# Reading a nanobody interface with a NIPSNAP domain protein

The target is a NIPSNAP domain-containing protein from Sphingomonadales: MIRKISTTIAAAAFMLTAVPAYSQDAEQARTTYRIEFLKLKAGQQERWIELGEKYFGPATDAAGQKQPDVHYLMSGPWDIMMVMEMPRGMAMLDSHNPPERAAFRAAFEKVAGGKEAAEKLFAEDDAIVTESMVLYSHTHP

The starting binder is a nanobody of 114 residues: QVQLVESGGGLVQVGGSLRLSCVVSGSISSLGVIGWYRQAPGKRREMVADIWLRIFEYYAGSVKGRFTISRDNAKKTSYLQMNNVKPEDTGVYYCRLDDDEDYWGQGTQVTVSS

Modelled complex:
């Protein structure tokens, strides 16, 4: 199930083929992504999806952040791949108190119904996700 | 109560790799931020990396691309994978848990030699 495909339209370099003269684009921007692979405890995929739909997704929206594109992998050693756009690129990793973390934490506590409820949901997610790996990527326009 | 024990420090050659571990014992919230800090002789202790949950990791600019922080909450363990180490990475590495209270480990020495 793919919840969201998020591709910023990069300015195309090929204005000569589709335009009244194709337009030369403004300077192209690269889109940076965080790609996370997960292994899930056997039998827990539906619960993991429910946590996403009921809590993590709404909290992401409430924090003003873009939800990851979720891929349910049909081969290889991983069960889930999540691709999350990083709107400030790698600069989002430069500070240990970034506004994105604070915003999500506040939103999630509200969606969960308080700090204690949020802690239980995170603990459940931790128990379901038995292994993870993170990569960073960018696209070329 | 809550205790943090670092391990995996030691001598490593320039360009080499080392993995530090921090095991957290005691009753803790899964909402805490686990971080790695380092202190070189004569320098202030500086943040190297931290992570909240599994999804909000942050790195000092001097280590970004070379170090990776991860967290295995089932084992109550944080890892700092140090790759392509440089002499500037020499120092005592401390694990920190920033929860309702602030907890520090006793540190593990990393020495980068040529």
């Amino acid at each position: 199930m793919i919840r969201k495909i998020s591709t910023t339209i990069a300015a195309a370099a090929f204005m000569l083929t589709a335009v009244p003269a194709y337009s030369q684009d403004a300077e192209q921007a690269r889109t940076t992504y965080r790609i996370e692979f997960l292994k899930l405890k056997a039998g827990q995929q539906e619960r993991w999806i429910e946590l996403g739909e009921k809590y993590f997704g709404p909290a992401t929206d409430a924090a003003g952040q873009k939800q990851p594109d979720v891929h349910y992998l049909m081969s290889g050693p991983w069960d889930i791949m999540m691709v999350m756009e990083m709107p400030r690129g790698m600069a989002m990793l430069d500070s240990h108190n970034p506004p994105e973390r604070a915003a999500f934490r506040a939103a999630f506590e509200k969606v969960a119904g308080g700090k204690e409820a949020a802690e239980k949901l995170f603990a459940e997610d931790d128990a379901i996700v038995t292994e993870s790996m993170v990569l960073y990527s960018h696209t070329h326009p | 109560q809550v205790q943090l024990v670092e391990s995996g420090g030691g001598l490593v050659q320039v360009g080499g790799s080392l993995r530090l571990s921090c095991v957290v014992s005691g009753s803790i919230s899964s909402l805490g931020v686990i971080g790695w800090y380092r202190q070189a002789p004569g320098k202030r202790r500086e943040m190297v990396a931290d992570i909240w949950l599994r999804i909000f990791e942050y790195y000092a600019g001097s280590v970004k691309g070379r170090f990776t922080i991860s967290r295995d909450n089932a084992k109550k363990t944080s890892y700092l994978q140090m790759n392509n180490v440089k002499p500037e990475d020499t120092g005592v590495y401390y694990c920190r848990l920033d929860d309702d209270e602030d907890y520090w480990g006793q540190g593990t020495q990393v020495t980068v030699s040529s």

The site spans the target's helical residues R101, F104, R105, E119, F122 and D126, strand residues R34, E36 and Y136, and the stretch from L93 to P98. Numbering is sequential along each chain, not an antibody scheme.

All structures and outcomes here are model predictions, untested by experiment. Each round makes swaps in the binder, starting from the best design so far and compared with it. Swaps carry forward only when the result ranks higher.

## CDR1 and CDR2 across the site

Problem 1. L31 packs against target K115, E119 and F122, with a backbone hydrogen bond to R105; L53 also rests on F122. What follows from L to M at position 31 and L to S at position 53?

Solution. Predicted affinity rises sharply, and both swaps carry forward. M31 lies against target A118, E119 and F122, while S53 still touches F122. Binder S30 moves its hydrogen bond from target E119 to D126. Flexible methionine beside a smaller neighbour may fit this helix better, though neither swap is isolated.

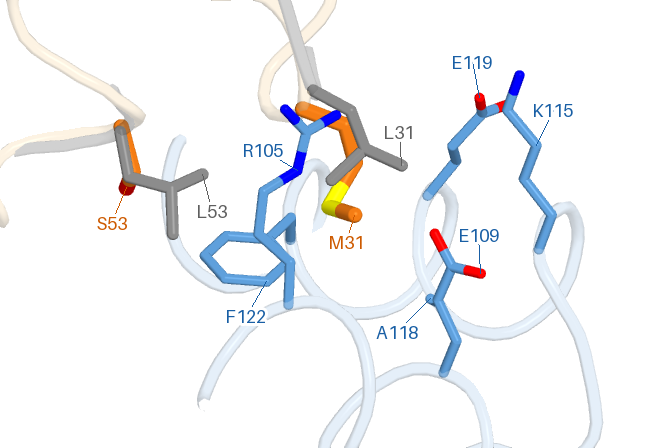
L to M at 31 and L to S at 53 near target A118, E119 and F122, with old side chains gray, new ones orange and target residues blue. These views use one predicted model apiece and draw its polar contacts as dashes; a bond that most other predictions lack is treated as absent in the text.

Problem 2. D50 forms a salt bridge with target R101, which I51 grazes; Y59 packs on target L93 and bonds to it backbone to backbone. How do D to N at position 50, I to V at position 51 and Y to L at position 59 fare?

Solution. The design ranks lower. N50 trades the salt bridge for a hydrogen bond to the target's H96 backbone, V51 makes no lasting contact, and L59 only brushes L93. The loosened hold on L93 may contribute.

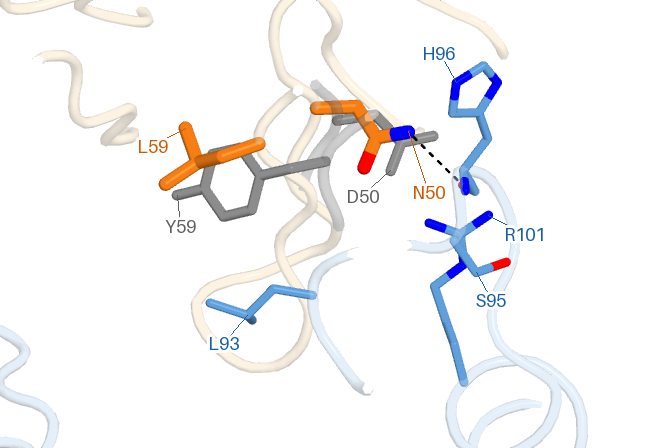
Y to L at 59 and D to N at 50, with target L93, H96 and R101.

Problem 3. S30 touches target F122 and hydrogen-bonds to D126. R54 forms salt bridges with target E36 and D125, packs on V129 and bonds to R34 through its backbone. What about S to D at position 30 and R to N at position 54?

Solution. Predicted affinity falls steeply. N54 keeps only the backbone bond, and D30 sits beside the like charge of target D126. Both probably suit this acidic patch poorly.

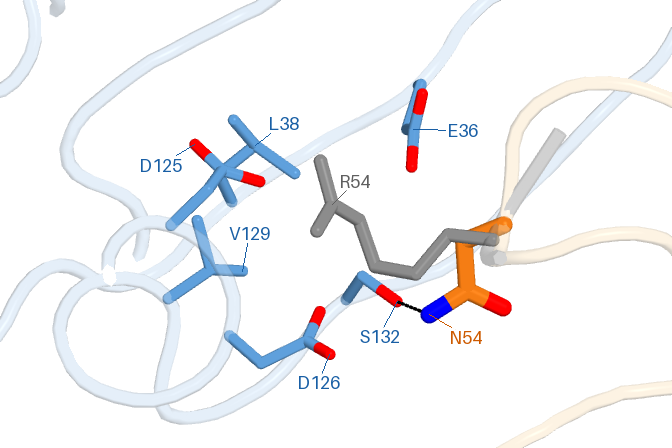
R to N at 54, with target E36, D125 and V129.

Problem 4. D50 pairs with target R101, I55 skims R34 and E36, and Y58 covers L93, S95, P98 and R101. Where do D to Y at position 50, I to L at position 55 and Y to G at position 58 lead?

Solution. The combination is predicted to be advantageous and becomes the best design so far. Y50 packs on target H96, P98 and R101, while G58 nearly leaves the interface. L55 reaches the target's F56, F104 and F122. Tyrosine at 50 seems to take over surface vacated at 58, and leucine finds a greasy aromatic cluster.

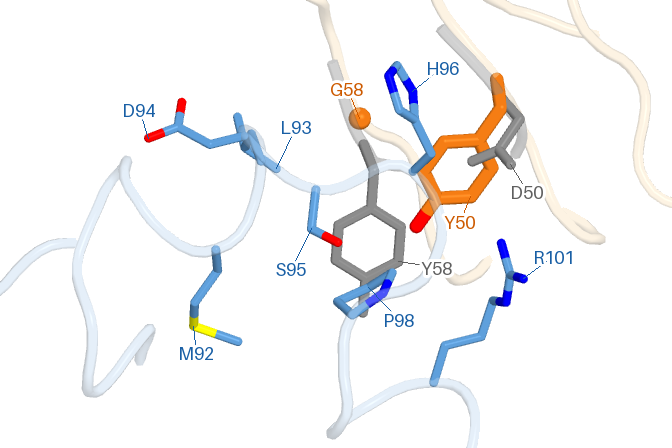
Y to G at 58 and D to Y at 50, with target L93, H96, P98 and R101.

## The helical face around target F122

Problem 5. S30 contacts target F122, A123 and D126; W52 lies against R101, F104, R105 and F122. What happens with S to N at position 30 and W to I at position 52?

Solution. The pair is predicted to be severely damaging. No reliable binding arrangement emerges, so new contacts cannot be read. Isoleucine plausibly cannot span the surface that tryptophan's broad ring covers.

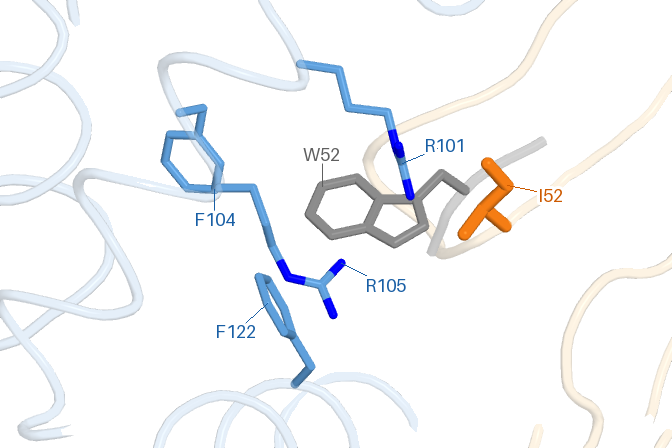
W to I at 52, with target R101, F104, R105 and F122.

Problem 6. S30 hydrogen-bonds to target D126, M31 packs on R105, A118, E119 and F122, and Y50 covers H96, P98 and R101. How do S to A at position 30, M to L at position 31 and Y to D at position 50 compare?

Solution. They score below the best design so far. A30 lacks the hydrogen bond, L31 no longer packs on target R105, and D50 regains its salt bridge but leaves P98. Binder L55 also slips off target F56 and F104, so lost packing is a likely cost.

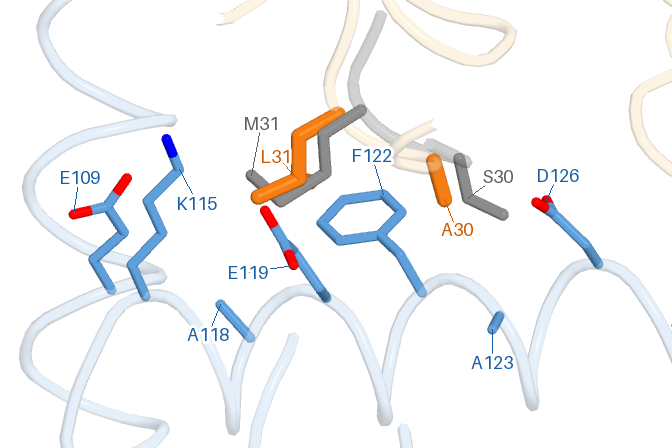
M to L at 31 and S to A at 30, with target A118, E119, F122 and D126.

Problem 7. S29 grazes target E119, W52 sits against F104 and its neighbours, and Y59 holds L93. What comes of S to G at position 29, W to I at position 52 and Y to R at position 59?

Solution. The design ranks far lower, with no dependable model of the complex. Sharing I52 with round 5 points toward the lost tryptophan, although it never changes alone.

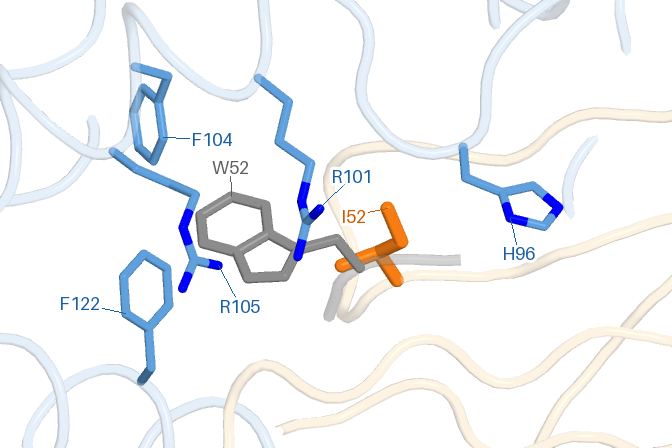
W to I at 52, with target H96, R101, F104, R105 and F122.

Problem 8. S30 and M31 both lean on target F122, and Y59 on L93. What is the effect of S to P at position 30, M to R at position 31 and Y to Q at position 59?

Solution. Predicted affinity falls a long way, and the binder's placement is uncertain. Proline may constrain the loop, and arginine may be repelled by target R105, but no contacts confirm this.

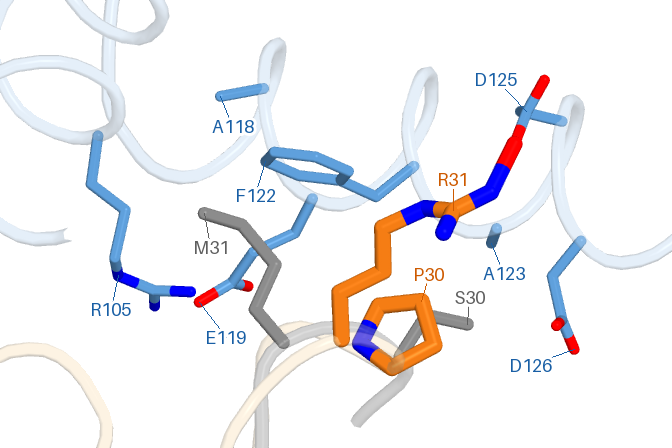
M to R at 31 and S to P at 30, with target R105, E119 and F122.

## CDR2 between the strands and helices

Problem 9. L55 nestles against target F56, F104 and F122, while Y59 packs on L93. How do L to V at position 55 and Y to F at position 59 perform?

Solution. They score far below the best design so far. V55 only skims target R34 and F122; F59 keeps the backbone bond to L93 but loses the packing. Valine is probably too short to reach into the aromatic cluster.

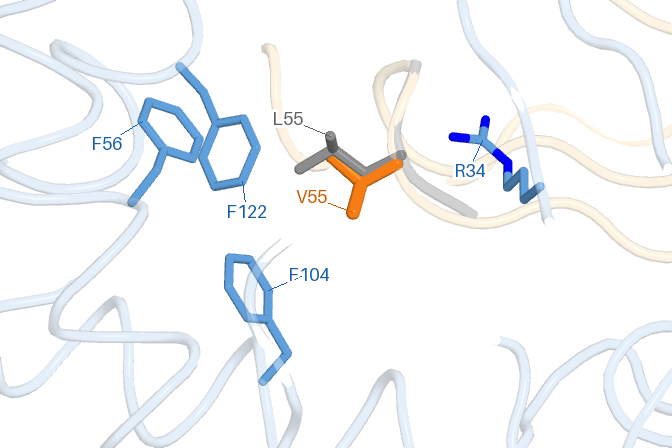
L to V at 55, with target R34, F56, F104 and F122.

Problem 10. The binder's F56 packs on target E100, R101 and F104. E57 forms a salt bridge with target R34 and a hydrogen bond with Y136. What about F to Q at position 56 and E to L at position 57?

Solution. These swaps are predicted to be highly damaging, and no trustworthy complex results. Losing an aromatic surface, a charge pair or both could be responsible.

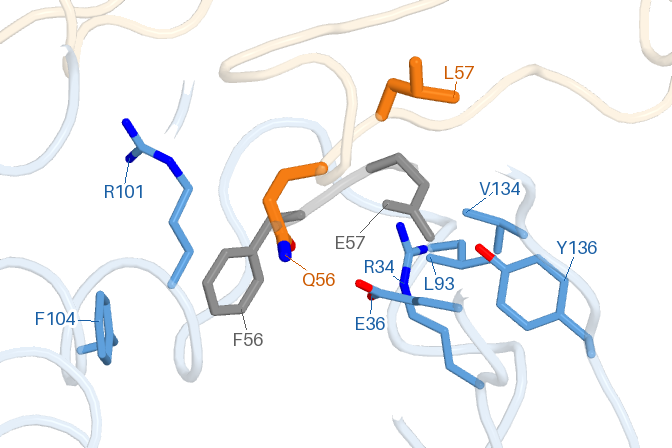
F to Q at 56 and E to L at 57, with target R34, R101, F104 and Y136.

Problem 11. R54 bridges target E36 and D125 and packs on L38 and V129; G58 lightly touches L93 and S95. What follows from R to K at position 54 and G to R at position 58?

Solution. The design ranks much lower and cannot be placed with confidence. Lysine keeps the charge but lacks arginine's forked hydrogen-bonding head, and R58 might crowd binder Y50. Either could matter.

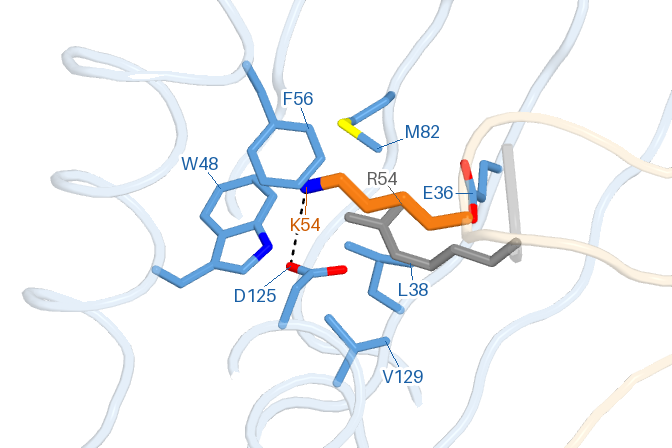
R to K at 54, with target E36, L38, D125 and V129.

## Contacts on both sides of the site

Problem 12. S30 hydrogen-bonds to target D126, and Y50 rests on H96, P98 and R101. With M31 retained, how do S to A at position 30 and Y to D at position 50 fare?

Solution. Predicted affinity falls. A30 packs on target F122 and A123 without the hydrogen bond, and D50 pairs with R101 but leaves P98. The loss in round 6 therefore need not come from L31.

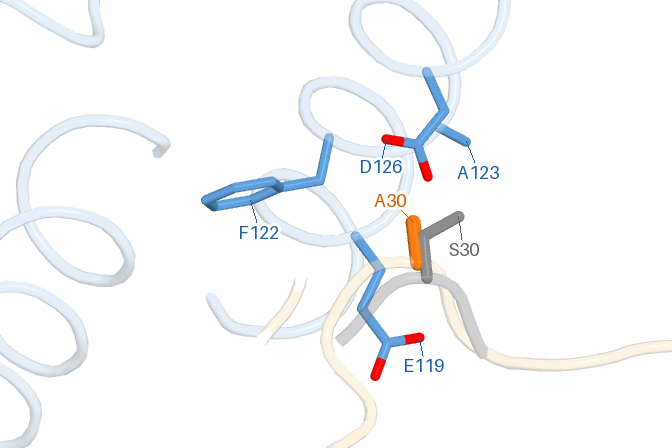
S to A at 30, with target F122, A123 and D126.

Problem 13. L55 sits among target F56, F104 and F122, and E57 engages R34 and Y136. Where do L to D at position 55 and E to Y at position 57 lead?

Solution. The result scores far below the best design so far, with no credible bound arrangement. A charge among phenylalanines is probably costly, and tyrosine cannot form the salt bridge.

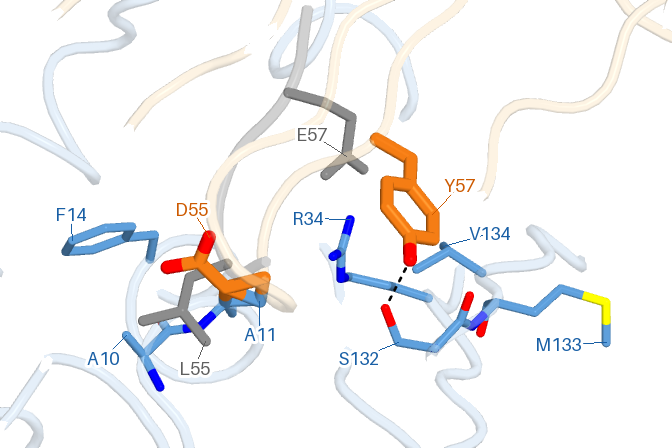
E to Y at 57 and L to D at 55, with target F14, R34 and V134.

Problem 14. M31 packs on target R105, A118, E119 and F122, while V33 brushes R101. What happens with M to K at position 31 and V to A at position 33?

Solution. Predicted affinity falls sharply. K31 gains a salt bridge with target E119 but approaches the positive K115 and gives up methionine's packing. A33 still brushes R101. This spot seems to prefer a nonpolar chain.

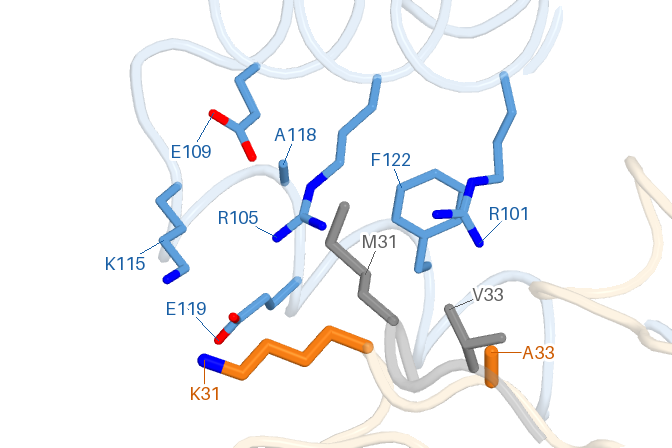
M to K at 31 and V to A at 33, with target R101, K115, E119 and F122.

Problem 15. S30 contacts target F122, A123 and D126; Y50 covers H96, P98 and R101; binder F56 meets E100, R101 and F104. How do S to L at position 30, Y to V at position 50 and F to Y at position 56 compare?

Solution. The design ranks far lower. Y56 keeps its packing and adds a hydrogen bond to target Q65, but L30 retains only A123, and V50 only H96. Those losses probably outweigh the new bond.

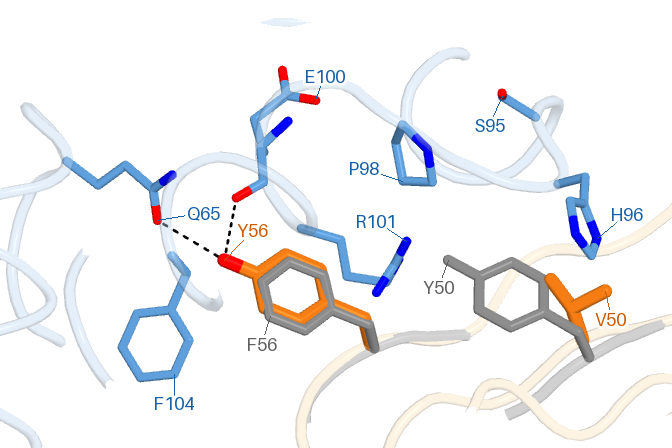
F to Y at 56 and Y to V at 50, with target Q65, H96, R101 and F104.

Problem 16. S53 touches target F122, and E57 engages R34 and Y136. What comes of S to G at position 53 and E to D at position 57?

Solution. The pair is predicted to be damaging. D57 keeps both partners, but G53 scarcely reaches target F122, and binder Y59 stops packing on L93. Slightly looser packing may explain the drop.

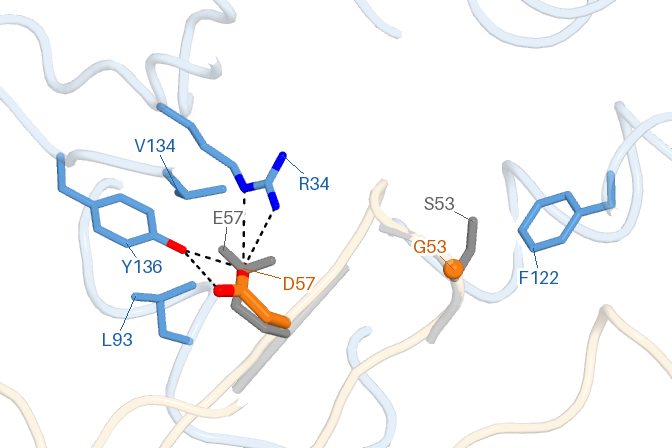
E to D at 57 and S to G at 53, with target R34, F122 and Y136.

Problem 17. I28 has no lasting target contact; S30 packs on target F122 and A123 and hydrogen-bonds to D126. What is the effect of I to V at position 28 and S to A at position 30?

Solution. The design ranks higher, and both swaps are kept. V28 stays out of contact, and A30 preserves the packing without the hydrogen bond, so contacts do not explain the gain. The result does suggest that D50, rather than A30, drove the losses in rounds 6 and 12.

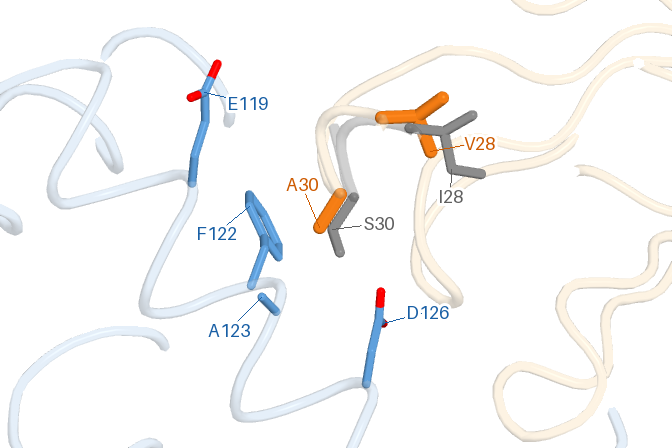
S to A at 30 and I to V at 28, with target F122, A123 and D126.

## What this target wants

The best design overall comes from round 17. It has a confidently modelled interface and ranks far above the start: QVQLVESGGGLVQVGGSLRLSCVVSGSVSAMGVIGWYRQAPGKRREMVAYIWSRLFEGYAGSVKGRFTISRDNAKKTSYLQMNNVKPEDTGVYYCRLDDDEDYWGQGTQVTVSS

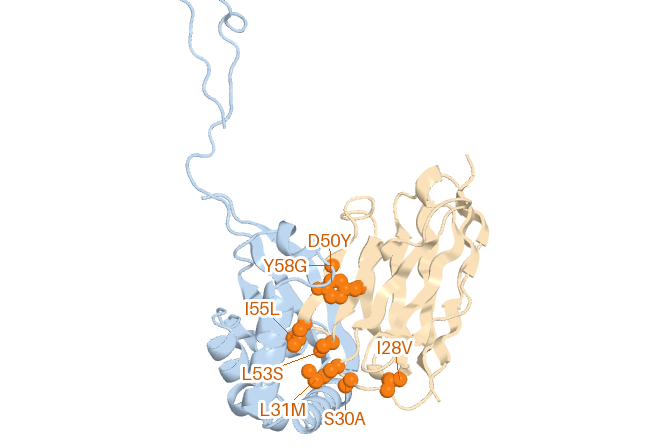
The whole final complex, with the target pale blue, the binder pale orange and side chains that differ from the start as orange spheres.

The predictions favor nonpolar packing around the target's F104 and F122: a broad tryptophan at binder position 52, leucine at 55, an aromatic ring at 56 and methionine at 31, with small alanine at 30 and serine at 53. Toward target H96 and P98 they favor tyrosine at 50 alongside glycine at 58, with tyrosine at 59 holding L93.

On the strand side, they favor arginine at 54 for target E36 and D125, and glutamate at 57 for R34 and Y136.

They argue against charges at 30, 31 or 55, shrinking 52 or 55, and trading broad packing for a salt bridge. Because swaps always came in groups, each single-position preference remains an inference.